A phenylalanine in a surface loop is the landmark of this site on dienelactone hydrolase from Paracoccaceae, with aromatic neighbours on one side and a run of acidic residues on the other. The binder is a three-helix minibinder of 93 residues. All structures here are computed, and every effect on binding is a judgment drawn from a model's rating of the interface, not a measurement.

Target sequence: MAHILLFHSVLGLRPVEHGLADKWRAAGHKVTLPDLFDGRTAETYDDGFAILRDITLDEVSARALKGAGEVPTDSVLAGVSMGAGMASRAWETLPEAKGILFLAGPAPWVSHAAGTPVQMHAAKPEPFDEESVFEDWEADNPGARLDVFRYEDVGHYFLDESLPDYGAEADRLCRERCLAFLSAL

Starting design: MSEEEIKKKIDEIFKAVDELHEEFKDKNPELTRAKLMFGIVKILQAAVLGKNAEKRAKDFKERNLRLAKSEELKKAIEELMDKLIELVKEIQK

Predicted starting complex, target first:
């Protein structure tokens, strides 16, 4: 059993995040899922970034750090895209974090990453980043126990069945891998 | 640089993305607002943590210049990306 702090994507807190959390709860984990956008959601990237601009990146980050202060110090940190970045930000303040799940893209390493189990899941090709970004990120790993999973023929938010990004096989496999990761901690 | 100054410069960059998108959205569909914004947000998150953000910003600039189909768009991208690179440098000072 782990306590997971899960951060949502730039589209806001939507059914896909609730579905992830519900699946992990059904497996016996506790999930904290902060709403960084105060109930606002988007159905397009443009609208999601408009929400982020209105709230500001600084305020969203402050909300993520508040969530980090309200969970056990050995929690698992997880996030989807923008939320992976917020998980990395929270990880900076939680050197005892048990594990990290970066969904839909990598996020910056922290200085105390050595020894921490980490999974990163992303589309290949990623529509928004060159492959060299992933190569450089993997080379920059400061000693985390990293597993990288890439998924072909899907878009950026491949877990979200409400989007054209969605890939059913990638979704299934990603969720299986996340559960196995959480069980092995 | 103060927290307020950083916030103001981030706002200026986001506004510049919106202006670039509105001016060029019909002329260069491969260069979308989302593609710019995902990259910029990730670079800014990296800059706060002191992680290769300047290199990533320069690489991002080069990628977006390759996607530009006109000299007018290349100039607009160059101006936007130079603002981002300068902000990254200031954050990491």
């Amino acid at each position: 059993m782990a306590h997971i702090l899960l951060f949502h994507s730039v589209l806001g807190l939507r059914p896909v995040e609730h579905g992830l959390a519900d699946k992990w709860r059904a497996a016996g984990h506790k999930v904290t899922l902060p709403d960084l956008f105060d109930g606002r959601t988007a159905e397009t990237y443009d609208d999601g970034f408009a929400i982020l601009r209105d709230i500001t990146l600084d305020e969203v980050s402050a909300r993520a750090l508040k969530g980090a202060g309200e969970v056990p110090t050995d929690s698992v940190l997880a996030g989807v895209s923008m939320g992976a970045g917020m998980a990395s930000r929270a990880w900076e303040t939680l050197p005892e974090a048990k594990g990290i799940l970066f969904l839909a893209g990598p996020a910056p390493w922290v200085s105390h990453a050595a020894g921490t189990p980490v999974q990163m899941h992303a589309a290949k090709p990623e529509p928004f980043d060159e492959e060299s970004v992933f190569e450089d990120w993997e080379a920059d790993n400061p000693g985390a126990r990293l597993d990288v999973f890439r998924y072909e023929d899907v878009g950026h938010y491949f877990l979200d069945e409400s989007l054209p990004d969605y890939g059913a096989e990638a979704d299934r496999l990603c969720r299986e891998r996340c559960l196995a990761f959480l069980s092995a901690l | 640089m103060s927290e307020e100054e950083i916030k103001k410069k981030i706002d200026e960059i986001f506004k510049a993305v919106d202006e670039l998108h509105e001016e060029f959205k019909d002329k260069n569909p491969e260069l979308t607002r989302a593609k710019l914004m995902f990259g910029i947000v990730k670079i800014l998150q990296a800059a706060v943590l002191g992680k290769n953000a300047e290199k990533r910003a320069k690489d991002f600039k080069e990628r977006n210049l390759r996607l530009a189909k006109s000299e007018e768009l290349k100039k607009a991208i160059e101006e936007l990306m130079d603002k981002l690179i300068e902000l990254v440098k200031e954050i990491q000072k």

In the starting design, which is the first lead, the binder's middle helix lies across the target's F128, Y45 and F49 and continues toward P108. Its first helix passes target R53 and T56, and its third faces target D129, E130 and D136.

The first variant, Q45S with R63V, has lower predicted affinity than the starting design. Binder Q45, in the middle helix, rests against target G85, whereas serine only grazes target L57. In the third helix, R63 hydrogen bonds to the backbone of target F128 and lies against D129 and E130; valine cannot donate that bond and keeps only E130. Both shorter side chains give up contacts, so either could be responsible.

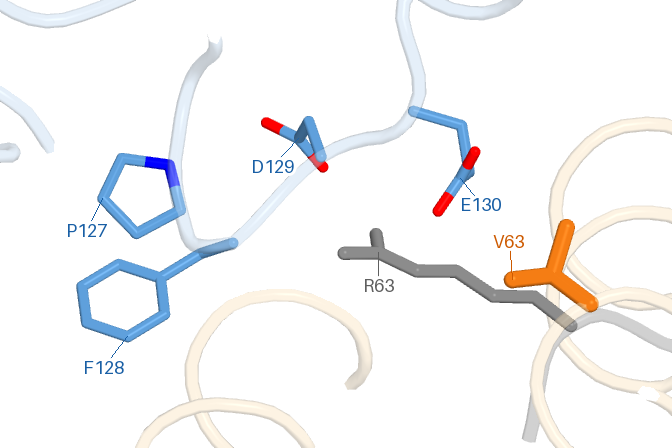
R63V beside target F128, D129 and E130, with the old side chain in gray, the new one in orange and target residues in blue. Dashes in these pictures mark polar contacts in a single prediction; the discussion ignores those that don't recur across predictions.

Q45P with K55I is predicted to weaken binding sharply. Proline loses the contact with target G85 and may also distort the middle helix. Isoleucine removes the third helix's salt bridge from K55 to target D136 and finds no steady partner. Binder R66 loses its bridge to target E130 as well.

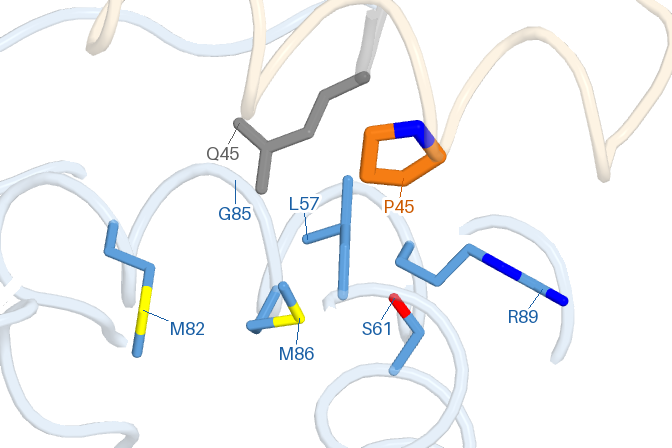
Q45P among target L57, M82, G85 and R89.

With K7E and D59N, predicted affinity is higher. Binder D59, in the third helix, sits near the like-charged target D136, and neutral asparagine plausibly relieves that repulsion. In the first helix, E7 keeps the lysine's contact with target T56 and adds D58, despite placing acid beside acid. Charge therefore explains D59N more readily, though neither replacement is tested alone. Both are carried forward in what is now the current lead.

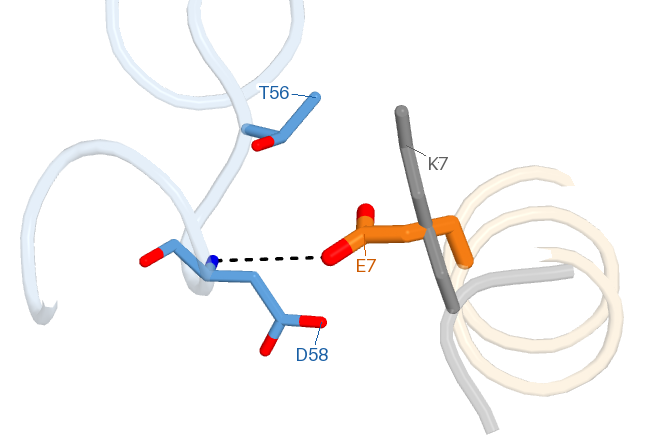
K7E next to target T56 and D58.

Combining F38I and N52D gives much lower predicted affinity. Binder F38, in the middle helix, fills a largely aromatic pocket of target V10, Y45, F49, F128, H156 and Y157. Isoleucine reaches only F49 and F128 and offers nothing in exchange. In the loop after that helix, N52 brushes target D140, while aspartate has no steady contact and may be repelled.

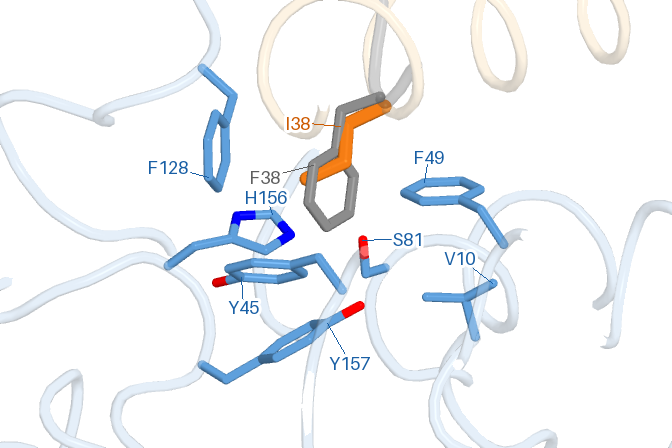
F38I in the pocket of target Y45, F49, F128 and H156.

A34G with R63L is also expected to weaken binding greatly. The methyl group of A34, early in the middle helix, nestles against target Y45 and F128; glycine scarcely reaches F128 and favors a helix less. Leucine at binder position 63, like valine before it, touches target E130 but cannot hydrogen bond to the F128 backbone. The R66 salt bridge disappears too.

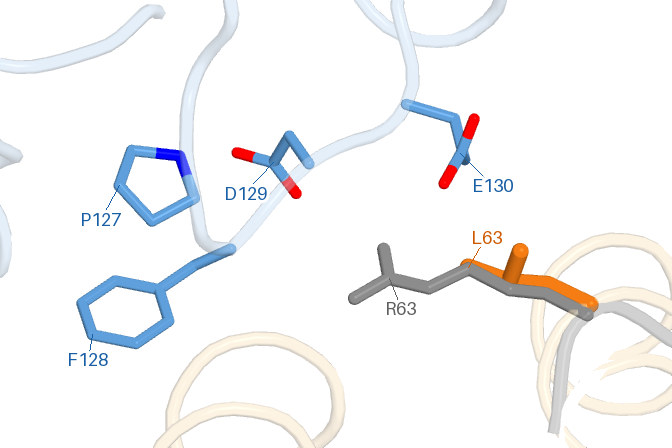
R63L alongside target F128, D129 and E130.

Predicted affinity falls with E7L and L44I. L7 escapes the charge conflict with target D58 but lets go of T56, while I44, in the middle helix, meets target L57 just as leucine does. Elsewhere, binder R33 loses its salt bridge to target D46 and K51 its hydrogen bond to the backbone of target W109. Removing a like-charge pair is evidently no guarantee of a gain.

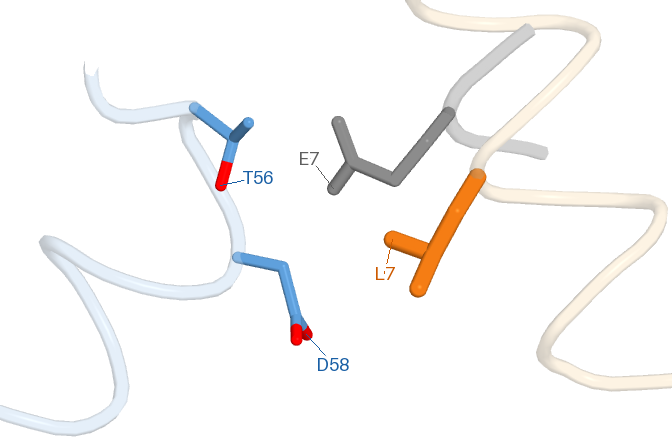
E7L near target T56 and D58.

E3Q and F14L, both in the first helix, lower predicted affinity by a wide margin. Q3 turns a like-charge approach to target D58 into a hydrogen bond, and L14 still lies against target R53, so the contacts do not explain the result. One possibility is that the flat ring of F14 suits the arginine better than leucine does.

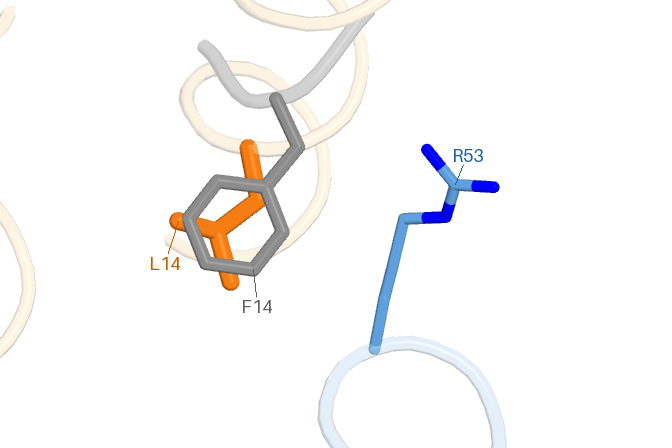
F14L against target R53.

For E3R with K55G, the prediction is much weaker binding. R3 leaves target D58 and forms a salt bridge with target E92, at the price of approaching the positive R89, which suggests the binder has shifted. G55 gives up the bridge to target D136 and may loosen the third helix. Binder Q45 also slips off target G85.

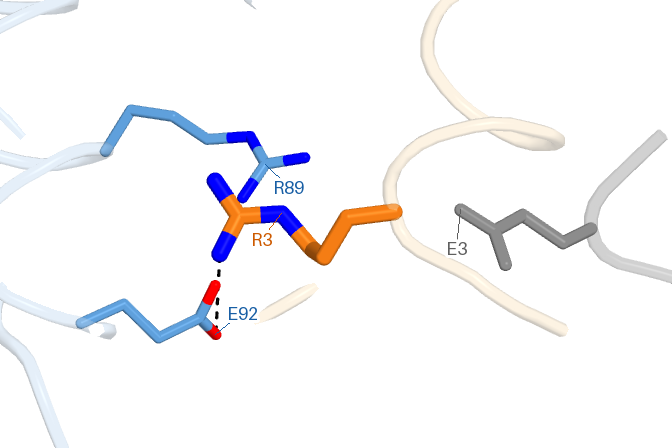
E3R near target R89 and E92, with the old binder laid onto the new pose.

R33K with F38H, both in the middle helix, is predicted to strengthen binding. K33 stays against target D46 without the arginine's salt bridge, and the backbone of binder A34 now hydrogen bonds to D46. Like isoleucine, H38 packs only against target F49 and F128, but it keeps a flat ring and adds a hydrogen bond to D129. This suggests that a well-placed polar ring can stand in for broader packing, although K33 may share the credit. Both replacements join the current lead.

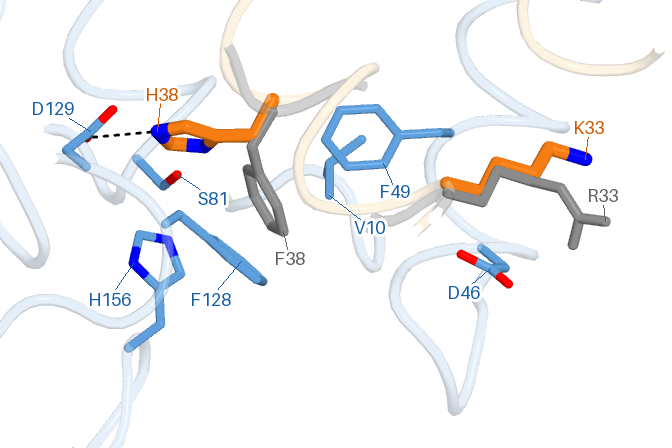
F38H and R33K among target D46, F49, F128 and D129.

The pair V41I and L49Y lowers predicted affinity. I41, in the middle helix, touches target F49 and L52 just as valine does. At the end of that helix, binder L49 sits among target S88, R89, E92 and P108; tyrosine loses S88 but hydrogen bonds to the G85 backbone. Binder D11 meanwhile loses its salt bridge to target R53, perhaps because the bulkier side chains alter how the helices sit.

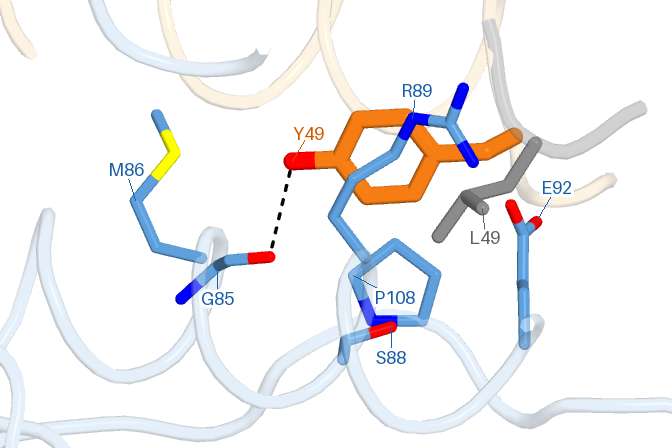
L49Y amid target G85, S88, R89, E92 and P108.

Predicted affinity is far lower for K15R with A34G. In the first helix, R15 keeps the lysine's like-charge contact with target R53. G34 loses both the packing against target F128 and the backbone hydrogen bond to D46, and binder K55 parts from target D136. Both variants carrying G34 fall steeply, which points toward the glycine without isolating it.

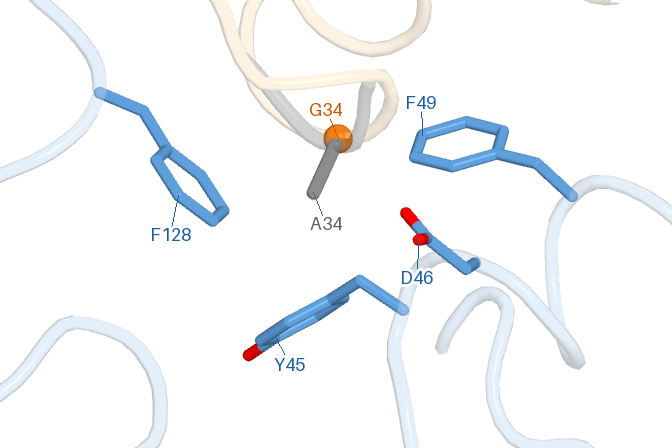
A34G beside target Y45, D46, F49 and F128.

E7F together with K55I is predicted to weaken binding severely. In the current lead, E7 touches target T56 and hydrogen bonds to the D58 backbone; phenylalanine merely leans on D58. I55 again forfeits the bridge to target D136, and those from binder R56 to target D129 and binder D11 to target R53 go too. Hydrophobic groups seem poorly matched to these polar edges.

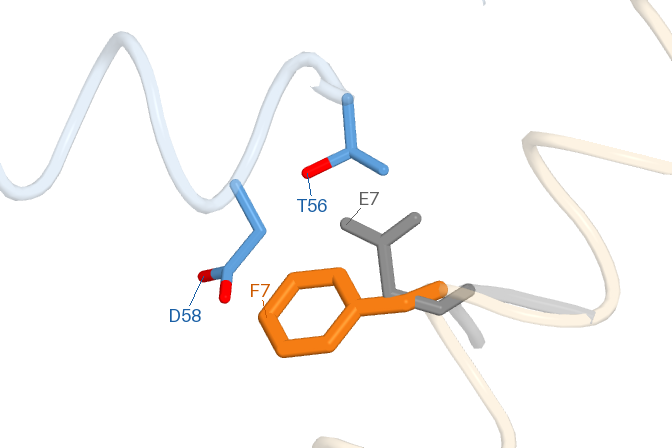
E7F by target T56 and D58.

F14Y with A34R is expected to bind more weakly than the current lead. Y14 keeps a ring against target R53. R34 packs against target Y45 and F128, but the backbone hydrogen bond to D46 is gone. Binder K33 now approaches the like-charged R53, and D11 loses its bridge there, so fitting in the long arginine may disturb its surroundings.

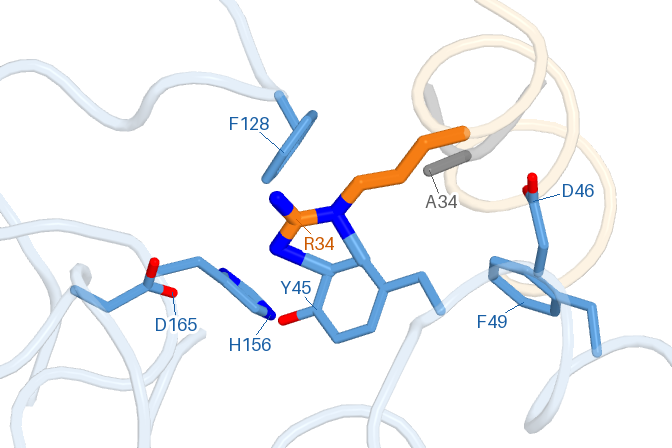
A34R among target Y45, D46, F49 and F128.

A34P and K35R likewise bring predicted affinity down. P34 contacts target Y45 and F128, but proline lacks the backbone NH needed to donate a hydrogen bond to D46. Next door, binder K35 lies against target F128, whereas arginine only skims it and P127.

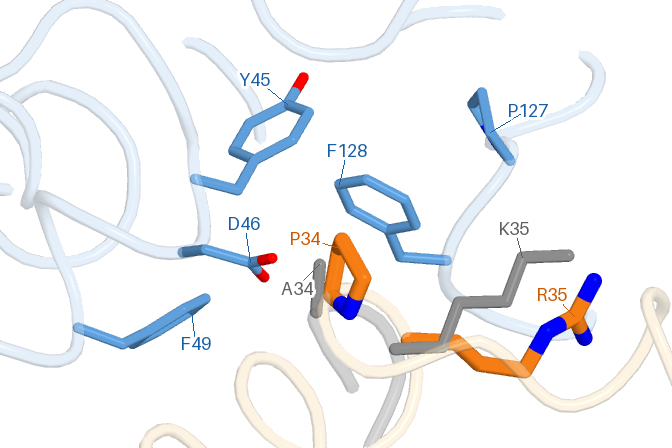
A34P and K35R near target Y45, D46, P127 and F128.

A large drop in predicted affinity follows F14I with M37Y. I14 still touches target R53, and Y37, in the middle helix, still touches target F49. However, binder V41 comes away from target F49 and L52, and D11 loses its salt bridge. The rigid tyrosine may prop the helix away where flexible methionine fits, and the loss of the ring at binder position 14 may add to the cost.

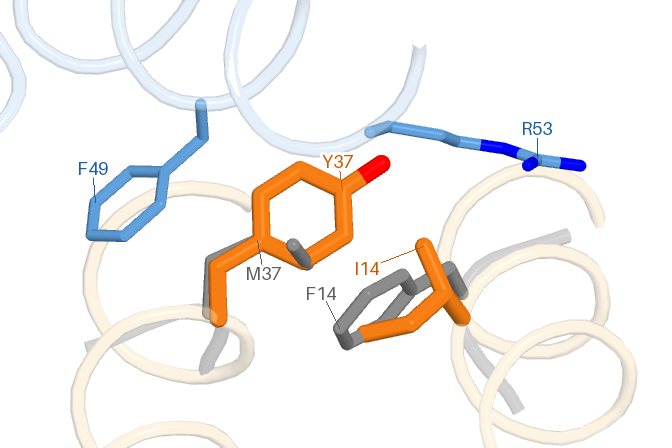
M37Y and F14I against target F49 and R53.

H21N with V48I leaves predicted affinity about the same. Binder position 21, in the first helix, has no steady target contact with either side chain. Near the end of the middle helix, isoleucine rests on target R89 as valine does, so the extra carbon seems tolerated. Neither replacement is kept.

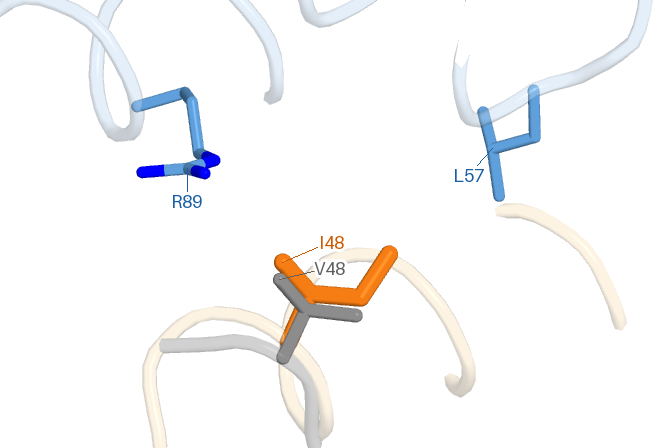
V48I near target L57 and R89.

Predicted affinity rises with D11E and A53G. E11, in the first helix, only grazes target R53, giving up the aspartate's salt bridge, and binder position 53, in the third helix, has no steady target contact before or after. Any benefit appears indirect: binder K15 leaves the like-charged R53, M37 packs against it, and A34 regains target Y45 while losing its bond to D46. The contacts cannot say which replacement is responsible, and both enter the current lead.

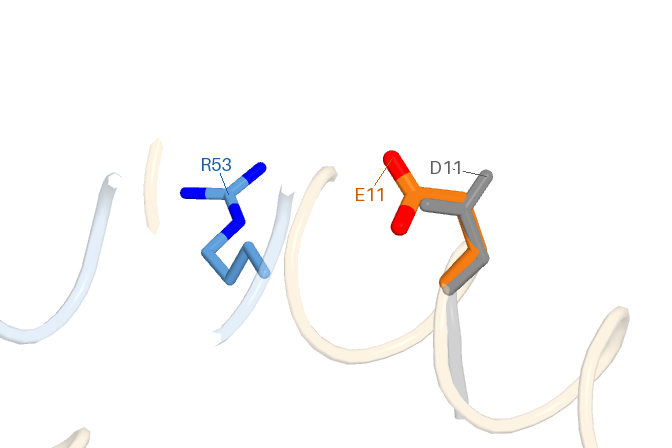
D11E next to target R53.

A46P with V48A is predicted to weaken binding. Binder A46 lightly touches target P108, but proline meets R89 instead, while position 48 moves from R89 to P108. That exchange suggests the middle helix has turned or bent. Consistent with this, binder K42 and Q45 lose hydrogen bonds to the backbones of target S81 and M82, and L44 leaves target L57.

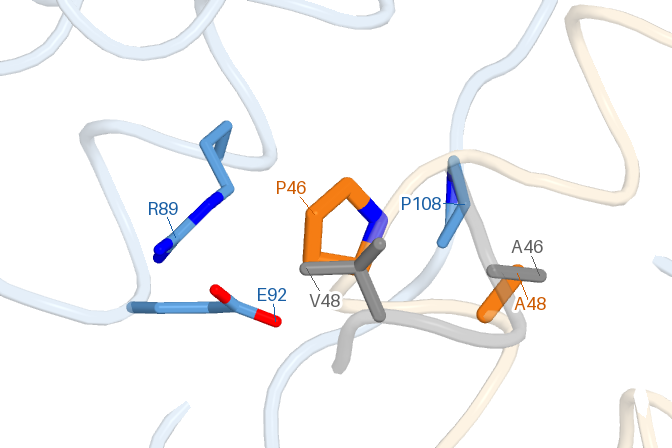
V48A and A46P near target R89, E92 and P108, with the old binder laid onto the new pose.

The best design overall carries K7E, D11E, R33K, F38H, A53G and D59N. Its modelled interface is confident, and its predicted affinity is far higher than the starting design's.

Final design: MSEEEIEKKIEEIFKAVDELHEEFKDKNPELTKAKLMHGIVKILQAAVLGKNGEKRAKNFKERNLRLAKSEELKKAIEELMDKLIELVKEIQK

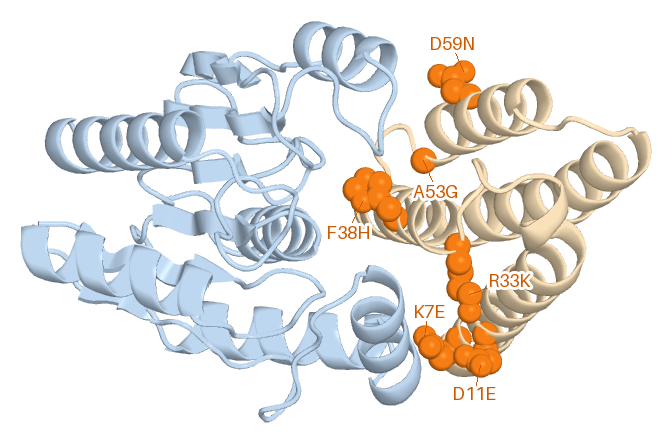
The whole final complex, with the target in pale blue, the binder in pale orange and the side chains that differ from the start as orange spheres.

The predictions favor an undistorted middle helix fitted closely to the target's Y45, F49 and F128. On the binder, that means a small alanine at 34, lysine at 35, flexible methionine at 37, and a ring at 38, preferably a histidine that can hydrogen bond to target D129. Farther along, they favor moderate aliphatic side chains at binder positions 41, 44, 48 and 49, with K42 and Q45 reaching the target's backbone.

At the edges, the predictions favor binder F14 and D18 against target R53, a polar glutamate at binder position 7, and positive K55, R56, R63 and R66 facing target D136, D129 and E130, with a neutral residue at binder position 59. They disfavor glycine or proline at the middle-helix positions tried, tyrosine at 37 or 49, aliphatic side chains at 14, and removal of the charges at 55 and 63. Because every variant carries two replacements, these preferences are inferences, best supported where a pattern recurs, as at binder positions 14, 34, 55 and 63.